Researcher: How does a small helical binder grip an alanine-rich helix bordered by loops, aromatic rings and charged side chains? That is the problem at this site on a phage tail terminator-like protein from Pseudomonadota.

Target: MSEASIDRALEAAAVAALGPAFTGRIAAEGFAFTPPSSSPWAQLTHLRAGADVASLGAGGMDEHVGVFQIDVNVPESGGNPRATLLQHADQLRGYFVAGRRFAHSNQSVRVTRADVSQIRRVDGWQRVSVSVRYSAFSTRPEV

Starting minibinder: NPSYTDNELYLLLLTYIAFSMILEEAREDGDDDEAGLSPQDRAFMEQYREEEPAIREYMRRNQ

Predicted structure:
Amino acid sequence: MSEASIDRALEAAAVAALGPAFTGRIAAEGFAFTPPSSSPWAQLTHLRAGADVASLGAGGMDEHVGVFQIDVNVPESGGNPRATLLQHADQLRGYFVAGRRFAHSNQSVRVTRADVSQIRRVDGWQRVSVSVRYSAFSTRPEV
Amino acid sequence: NPSYTDNELYLLLLTYIAFSMILEEAREDGDDDEAGLSPQDRAFMEQYREEEPAIREYMRRNQ
Repeated sequence: MSEASIDRALEAAAVAALGPAFTGRIAAEGFAFTPPSSSPWAQLTHLRAGADVASLGAGGMDEHVGVFQIDVNVPESGGNPRATLLQHADQLRGYFVAGRRFAHSNQSVRVTRADVSQIRRVDGWQRVSVSVRYSAFSTRPEV
Repeated sequence: NPSYTDNELYLLLLTYIAFSMILEEAREDGDDDEAGLSPQDRAFMEQYREEEPAIREYMRRNQ
């Protein structure tokens, strides 16, 4: 089990979901990133809730829960920024459907829901957040 | 030789991980490597194949 494996599974899923429109323009948490001047870009943020809730499900298992947030930004000066943002948000929600599982390095992560925020203006960008709520269990696999 | 930022190198790693996760999921669902993929995953796999030579060239240059 590792928090790093949970993070990498979610981050890799986001890269696949965002697709070529965001190649090279995804800010990973903890890295220096300079937003582009006039192209869509995204930011990934992990909002961990902790592991202590898992003791209810099984002896010896921990449930890790949290929110994986994907902020999508498009230029304010673009032709139709609202429609573009909602298209990207729909694409992300369609990828992170409830029950979807992602696995990396023997750690499985399950999406419980994904929510889309209100659109907001930030420093010349229009931005929307897709918040992916997830759970993951750390323990010996059940047969 | 252009250099990638640390964020960009991490994105290359994530792209490879995404490719691996999609293939592994397809294998677990049956015999088909790519036949059961969603339209989004199929599009990503096609893009990955087109970009793979550039990813490999970058890794070679940075040895």

Modeller: Every structure and effect on binding here comes from computation, not experiment. The binder's first helix lies along target residues R8 to V15 and reaches the loop bearing I26 and F31. Its second helix meets target A16, P20, T23 and Y95. Each mutant is made from, and compared with, the best design so far.

Researcher: What does A18I+E25W+Q40L+D41K do?

Modeller: The modelled interface deteriorates sharply, leaving no reliable pose. Binder A18 originally sits against target A12, where isoleucine may not fit. The other substitutions remove salt bridges from binder E25 and D41 to target R100 and Q40's hydrogen bond to the target backbone. Their effects cannot be separated.

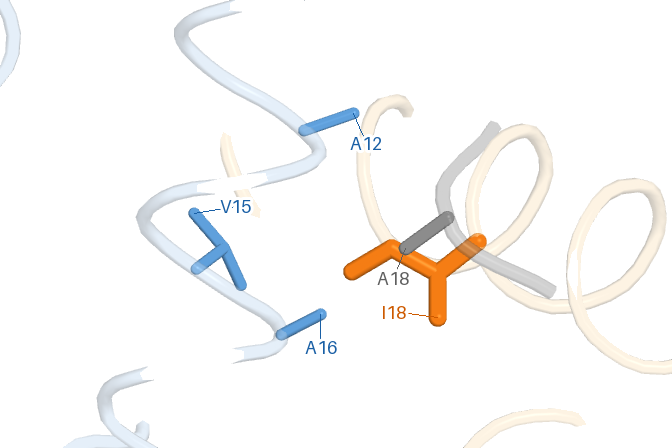
Binder A18I near target A12, V15 and A16, with the old side chain gray, the new one orange and target residues blue. Each close-up shows one of several predicted models, with close polar atoms joined by dashes; a bond that most other predictions lack is treated as absent in the text.

Researcher: And E25Q+R56E?

Modeller: It is predicted to be neutral and is not kept. Binder Q25 gives up the salt bridge to target R100 and merely grazes R101, while position 56 stays off the interface. That bridge appears dispensable.

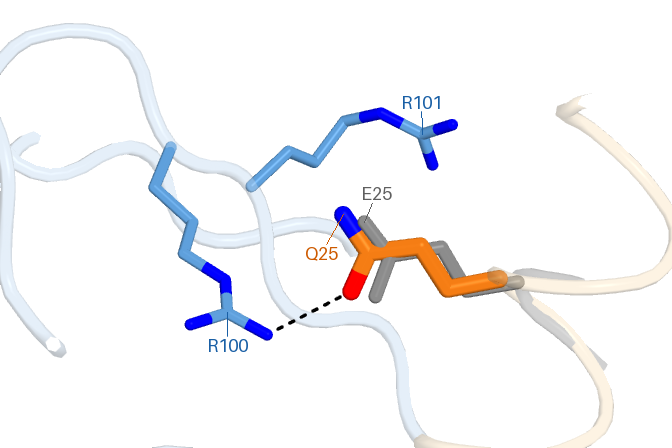
Binder E25Q with target R100 and R101.

Researcher: How about Y10F+L11R+L13V+I17A, all in the first helix?

Modeller: This mutant is far inferior by the score, and its placement is uncertain. Binder Y10 loses the hydroxyl that bonds to target E11, arginine brings charge to L11's spot against target G24 and I26, and alanine shortens I17's reach toward target R8, A12 and H104. Any of these might contribute.

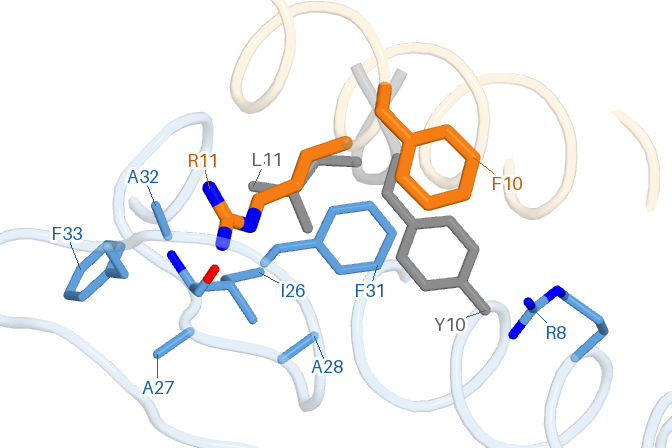
Binder L11R and Y10F with target R8, I26, A28 and F31 among the residues drawn.

Researcher: What happens with L11M+M21Y+E25F+Q47N?

Modeller: It is predicted to be strongly deleterious. Binder Y21 keeps methionine's neighbours and adds hydrogen bonds to the backbone of target A9 and A103, while F25 lies against target Y95, R100 and F102. But binder Q40 and D41 let go of target Y95, N47 only brushes P20 and T23, and M11 trades G24 for A28. The new rings may displace the second helix.

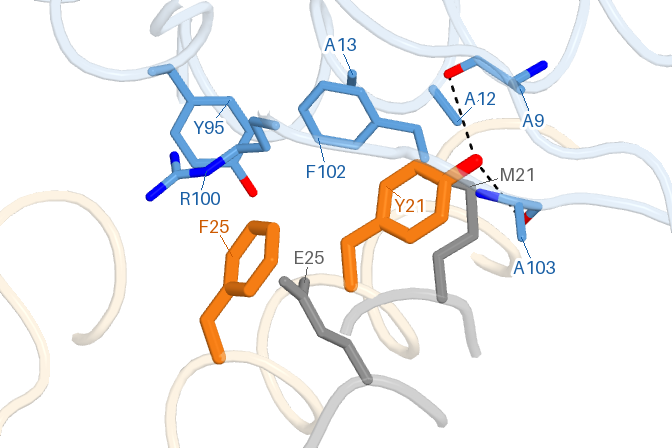
Binder M21Y and E25F with target residues including A9, Y95, R100, F102 and A103.

Researcher: And L13V+M21F+E25Q+E51A?

Modeller: The modelled interface deteriorates greatly. Binder F21 retains target A12, F102 and A103 but misses A9 and A13, and D41's hydrogen bond to target Y95 disappears. The other substituted residues make no lasting contact. Perhaps a rigid ring fits less well than flexible methionine, though it is not tested alone.

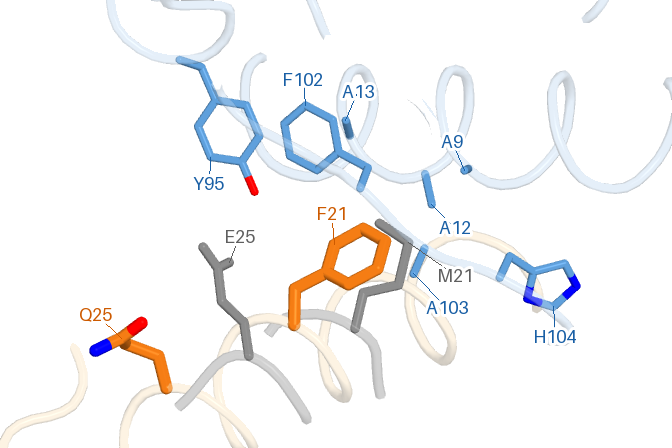
Binder M21F and E25Q with target residues including A9, A12, A13, F102 and A103.

Researcher: What about Y10F+L11A+L14Q+Q47L?

Modeller: By the score it is much inferior, with no dependable binding mode. Binder L14 normally covers target E11, A12 and V15, a largely nonpolar surface that probably suits glutamine poorly. Alanine also shrinks position 11, and positions 10 and 47 lose their hydrogen-bonding groups.

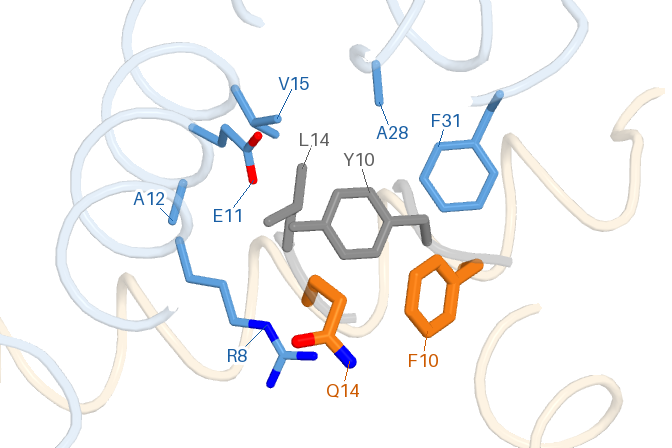
Binder Y10F and L14Q, overlaid on the earlier pose, near target residues including E11, A12, V15 and F31.

Researcher: How does D6E+L13D+L14D+M21F fare?

Modeller: The predicted effect is severely deleterious, and no convincing complex forms. Aspartate at binder position 14 would bury a negative charge beside target E11. Aspartates at 13 and 14 could also weaken the helix, and M21's contacts are disturbed too.

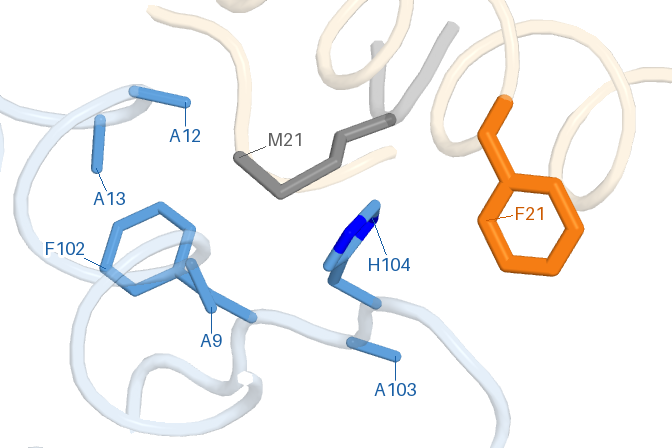
Binder M21F, superimposed on the earlier pose, with target residues including A12, F102 and A103.

Researcher: And D6P+E25Q+E50A+M59L?

Modeller: The modelled interface improves, making this the best design so far. Binder P6 rests against target F31, as aspartate did. Proline suits the start of a helix and offers that ring a nonpolar surface, a plausible but unisolated benefit. Binder Q25 just skims target R101, and positions 50 and 59 make no regular contact.

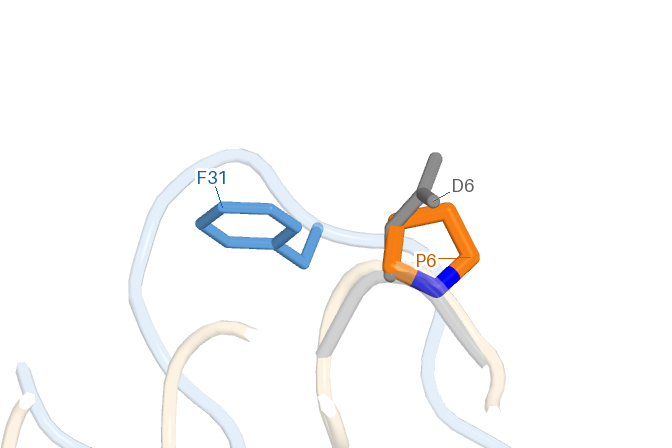
Binder D6P beside target F31.

Researcher: What comes of T5S+F19Y+E24A+E51L?

Modeller: It is superior by the score, and all these substitutions carry forward. Binder E51 had only grazed target T23, and none of the new side chains touches the target consistently in this model. The contacts do not explain the gain.

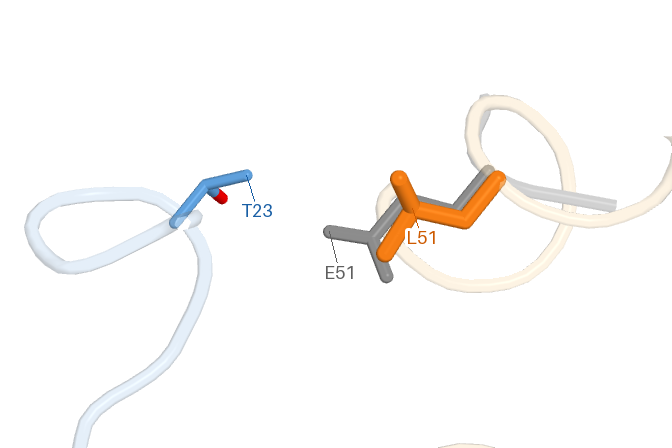
Binder E51L near target T23.

Researcher: What about Y10Q+I17L?

Modeller: This pair is predicted to be highly deleterious, with no trustworthy pose. Glutamine can hydrogen-bond but cannot reproduce binder Y10's broad ring against target E11, A28 and F31. Leucine changes the branching where binder I17 meets target R8, A12 and H104. Either could be responsible.

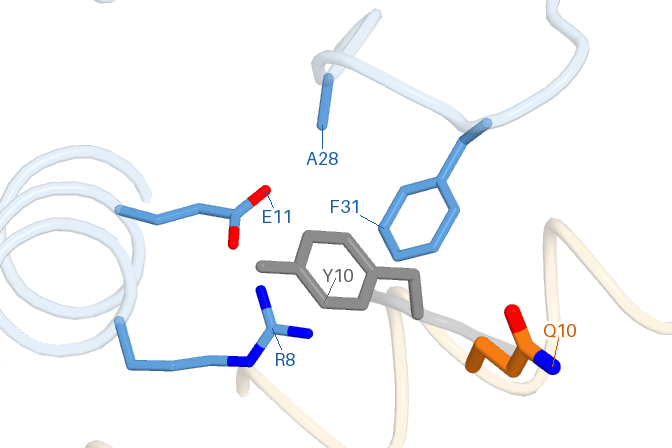
Binder Y10Q with target R8, E11, A28 and F31.

Researcher: And L14T+I17L+D41N+F44L?

Modeller: The modelled interface deteriorates so badly that the binder cannot be placed reliably. Binder positions 14 and 17 both normally touch target A12, so changing them together may spoil the central fit. In the second helix, the substitutions alter D41's hydrogen-bonding group at target Y95 and remove F44's ring from target A16.

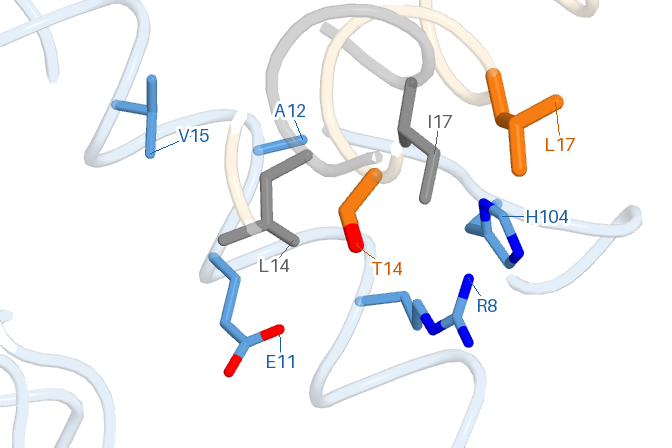
Binder L14T and I17L with target R8, E11, A12, V15 and H104.

Researcher: What do the loop substitutions S3E+D31I do?

Modeller: They are predicted to be beneficial, giving a new best design so far. Neither position holds a contact before or after. Binder Q40 shifts its backbone hydrogen bond from target Q91 to A16 and settles against A17, but any link to the substitutions is unclear.

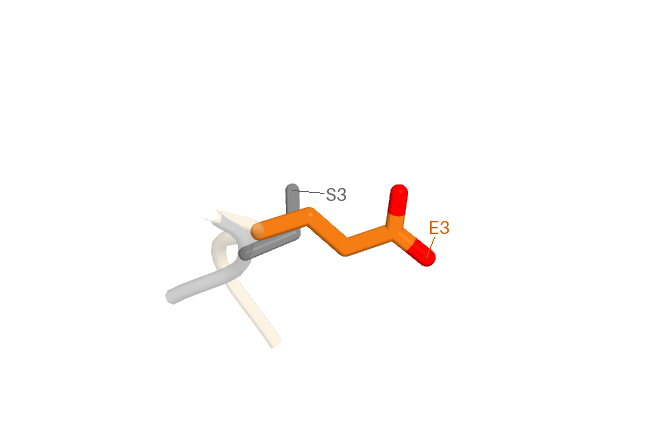
Binder S3E, with no target residue near enough to show.

Researcher: How about Y10F+F44M?

Modeller: The modelled interface holds about level, so the mutant is not adopted. Binder F10 loses tyrosine's hydrogen bonds, by now to both target R8 and E11, yet still lies against those residues, A28 and F31. Binder M44 touches target V15 as well as A16. The ring at 10 seems more important than its hydroxyl, unless M44 compensates.

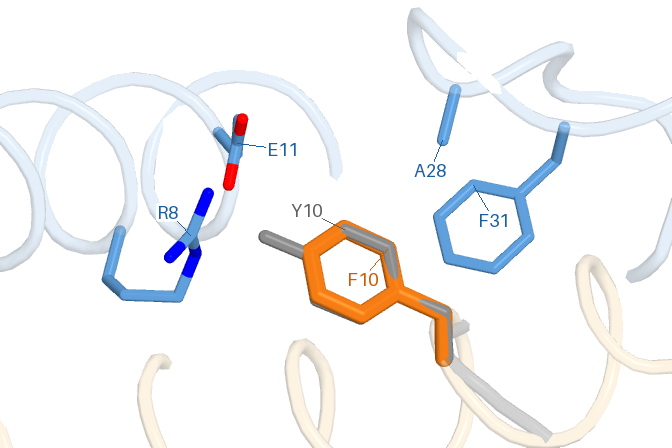
Binder Y10F with target R8, E11, A28 and F31.

Researcher: And L11I+A18S+Q40E+A43F?

Modeller: It is markedly inferior by the score. Binder E40 loses glutamine's hold on target A16, A17, Q91 and Y95, perhaps because a carboxylate cannot donate hydrogen bonds to backbone carbonyls. Binder I11 keeps target I26 but loses G24, S18 stays against A12, and F43 finds no partner. Binder M21 also slips from target A9 and A103.

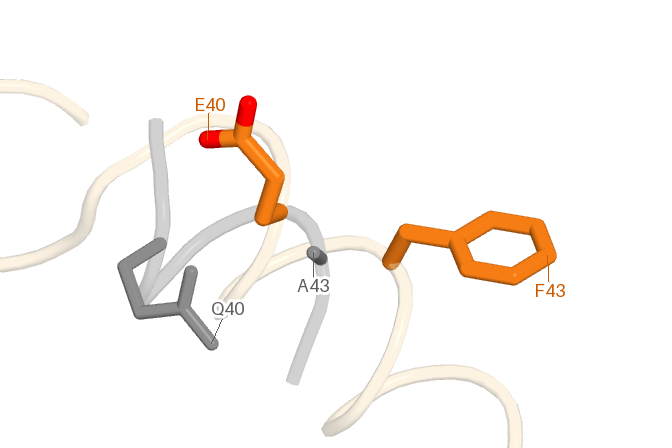
Binder Q40E and A43F, with the old binder laid onto the new pose and no target residue close enough to draw.

Researcher: What happens with L11Q+I17R?

Modeller: A large deleterious effect is predicted. Binder Q11 gains hydrogen bonds to the backbone of target R25 and I26, but binder N7 loses its own to I26 and A28, and P6 leaves target F31. Binder R17 forms a salt bridge with target E11 while approaching the like charge of R8. The new polar contacts seem to come at the expense of the original fit.

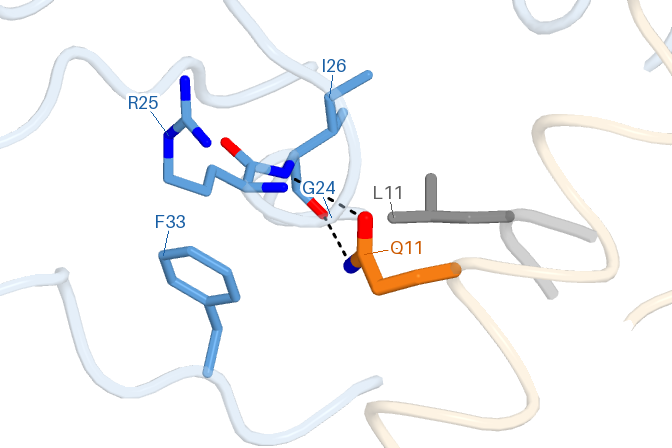
Binder L11Q with target G24, R25, I26 and F33.

Researcher: And Y10E+M21F+Q40F+D41Y?

Modeller: The modelled interface deteriorates drastically, without a credible pose. Glutamate replaces binder Y10's ring with a negative charge near target E11. Bulky rings replace M21 and the second helix's polar Q40 and D41, plausibly crowding the surface around target Y95 and F102.

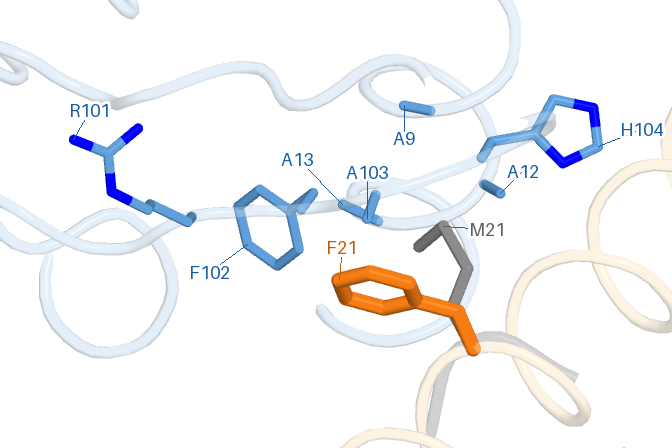
Binder M21F, overlaid on the earlier pose, with target residues including A12, F102 and A103.

Researcher: What about D29E+G36D+R56E+E57D?

Modeller: It is predicted to be neutral and is set aside. These binder positions stay clear of the target before and after. Binder Q40's hydrogen bond returns from target A16 to Q91, suggesting that either partner can serve.

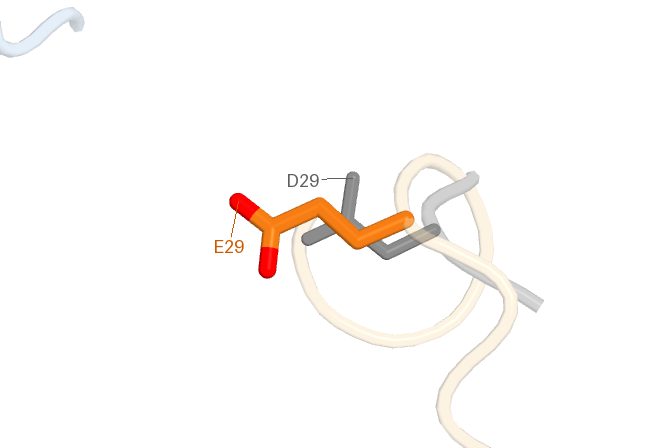
Binder D29E, with no target residue within drawing range.

Researcher: Which design is best overall?

Modeller: The one combining D6P+E25Q+E50A+M59L, T5S+F19Y+E24A+E51L and S3E+D31I. It is far superior to the start by the score, with a confidently predicted interface in which binder L51 now touches target T23.

Final sequence: NPEYSPNELYLLLLTYIAYSMILAQAREDGIDDEAGLSPQDRAFMEQYRALEPAIREYLRRNQ

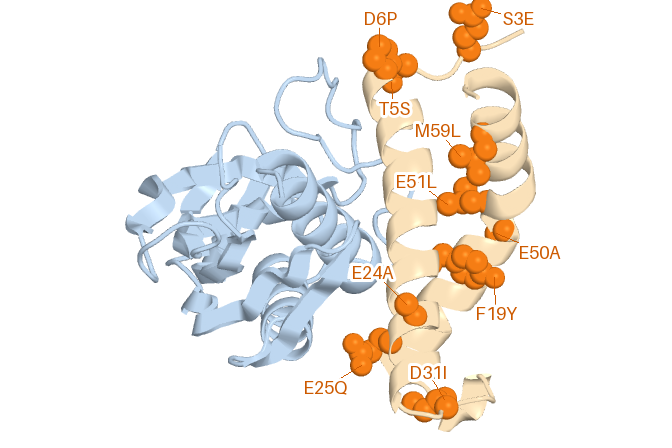
The final complex, with the target pale blue, the binder pale orange and side chains that differ from the start as orange spheres.

Researcher: What does this target want from a binder?

Modeller: The predictions favor a close-fitting, largely nonpolar first helix. Binder P6 and an aromatic ring at 10 meet target F31, while N7 hydrogen-bonds to the backbone of target I26 and A28. Binder L11 covers target G24 and I26. Binder L14, I17, small A18 and flexible M21 surround target A12, with M21 extending to F102 and A103.

On the second helix, they favor hydrogen-bonding side chains at binder Q40, D41 and Q47, facing the target backbone, Y95 and T23 respectively, and phenylalanine or perhaps methionine at 44 against target A16. Binder position 25 seems not to need its salt bridge.

The predictions disfavor mutants with polar or charged residues at binder 11, 14 or 17, no ring at 10, an added ring at 21, or replacements for Q40 and D41. Those substitutions always come in combinations, so individual blame is uncertain. The modelled gains come from keeping the central contacts and changing the periphery.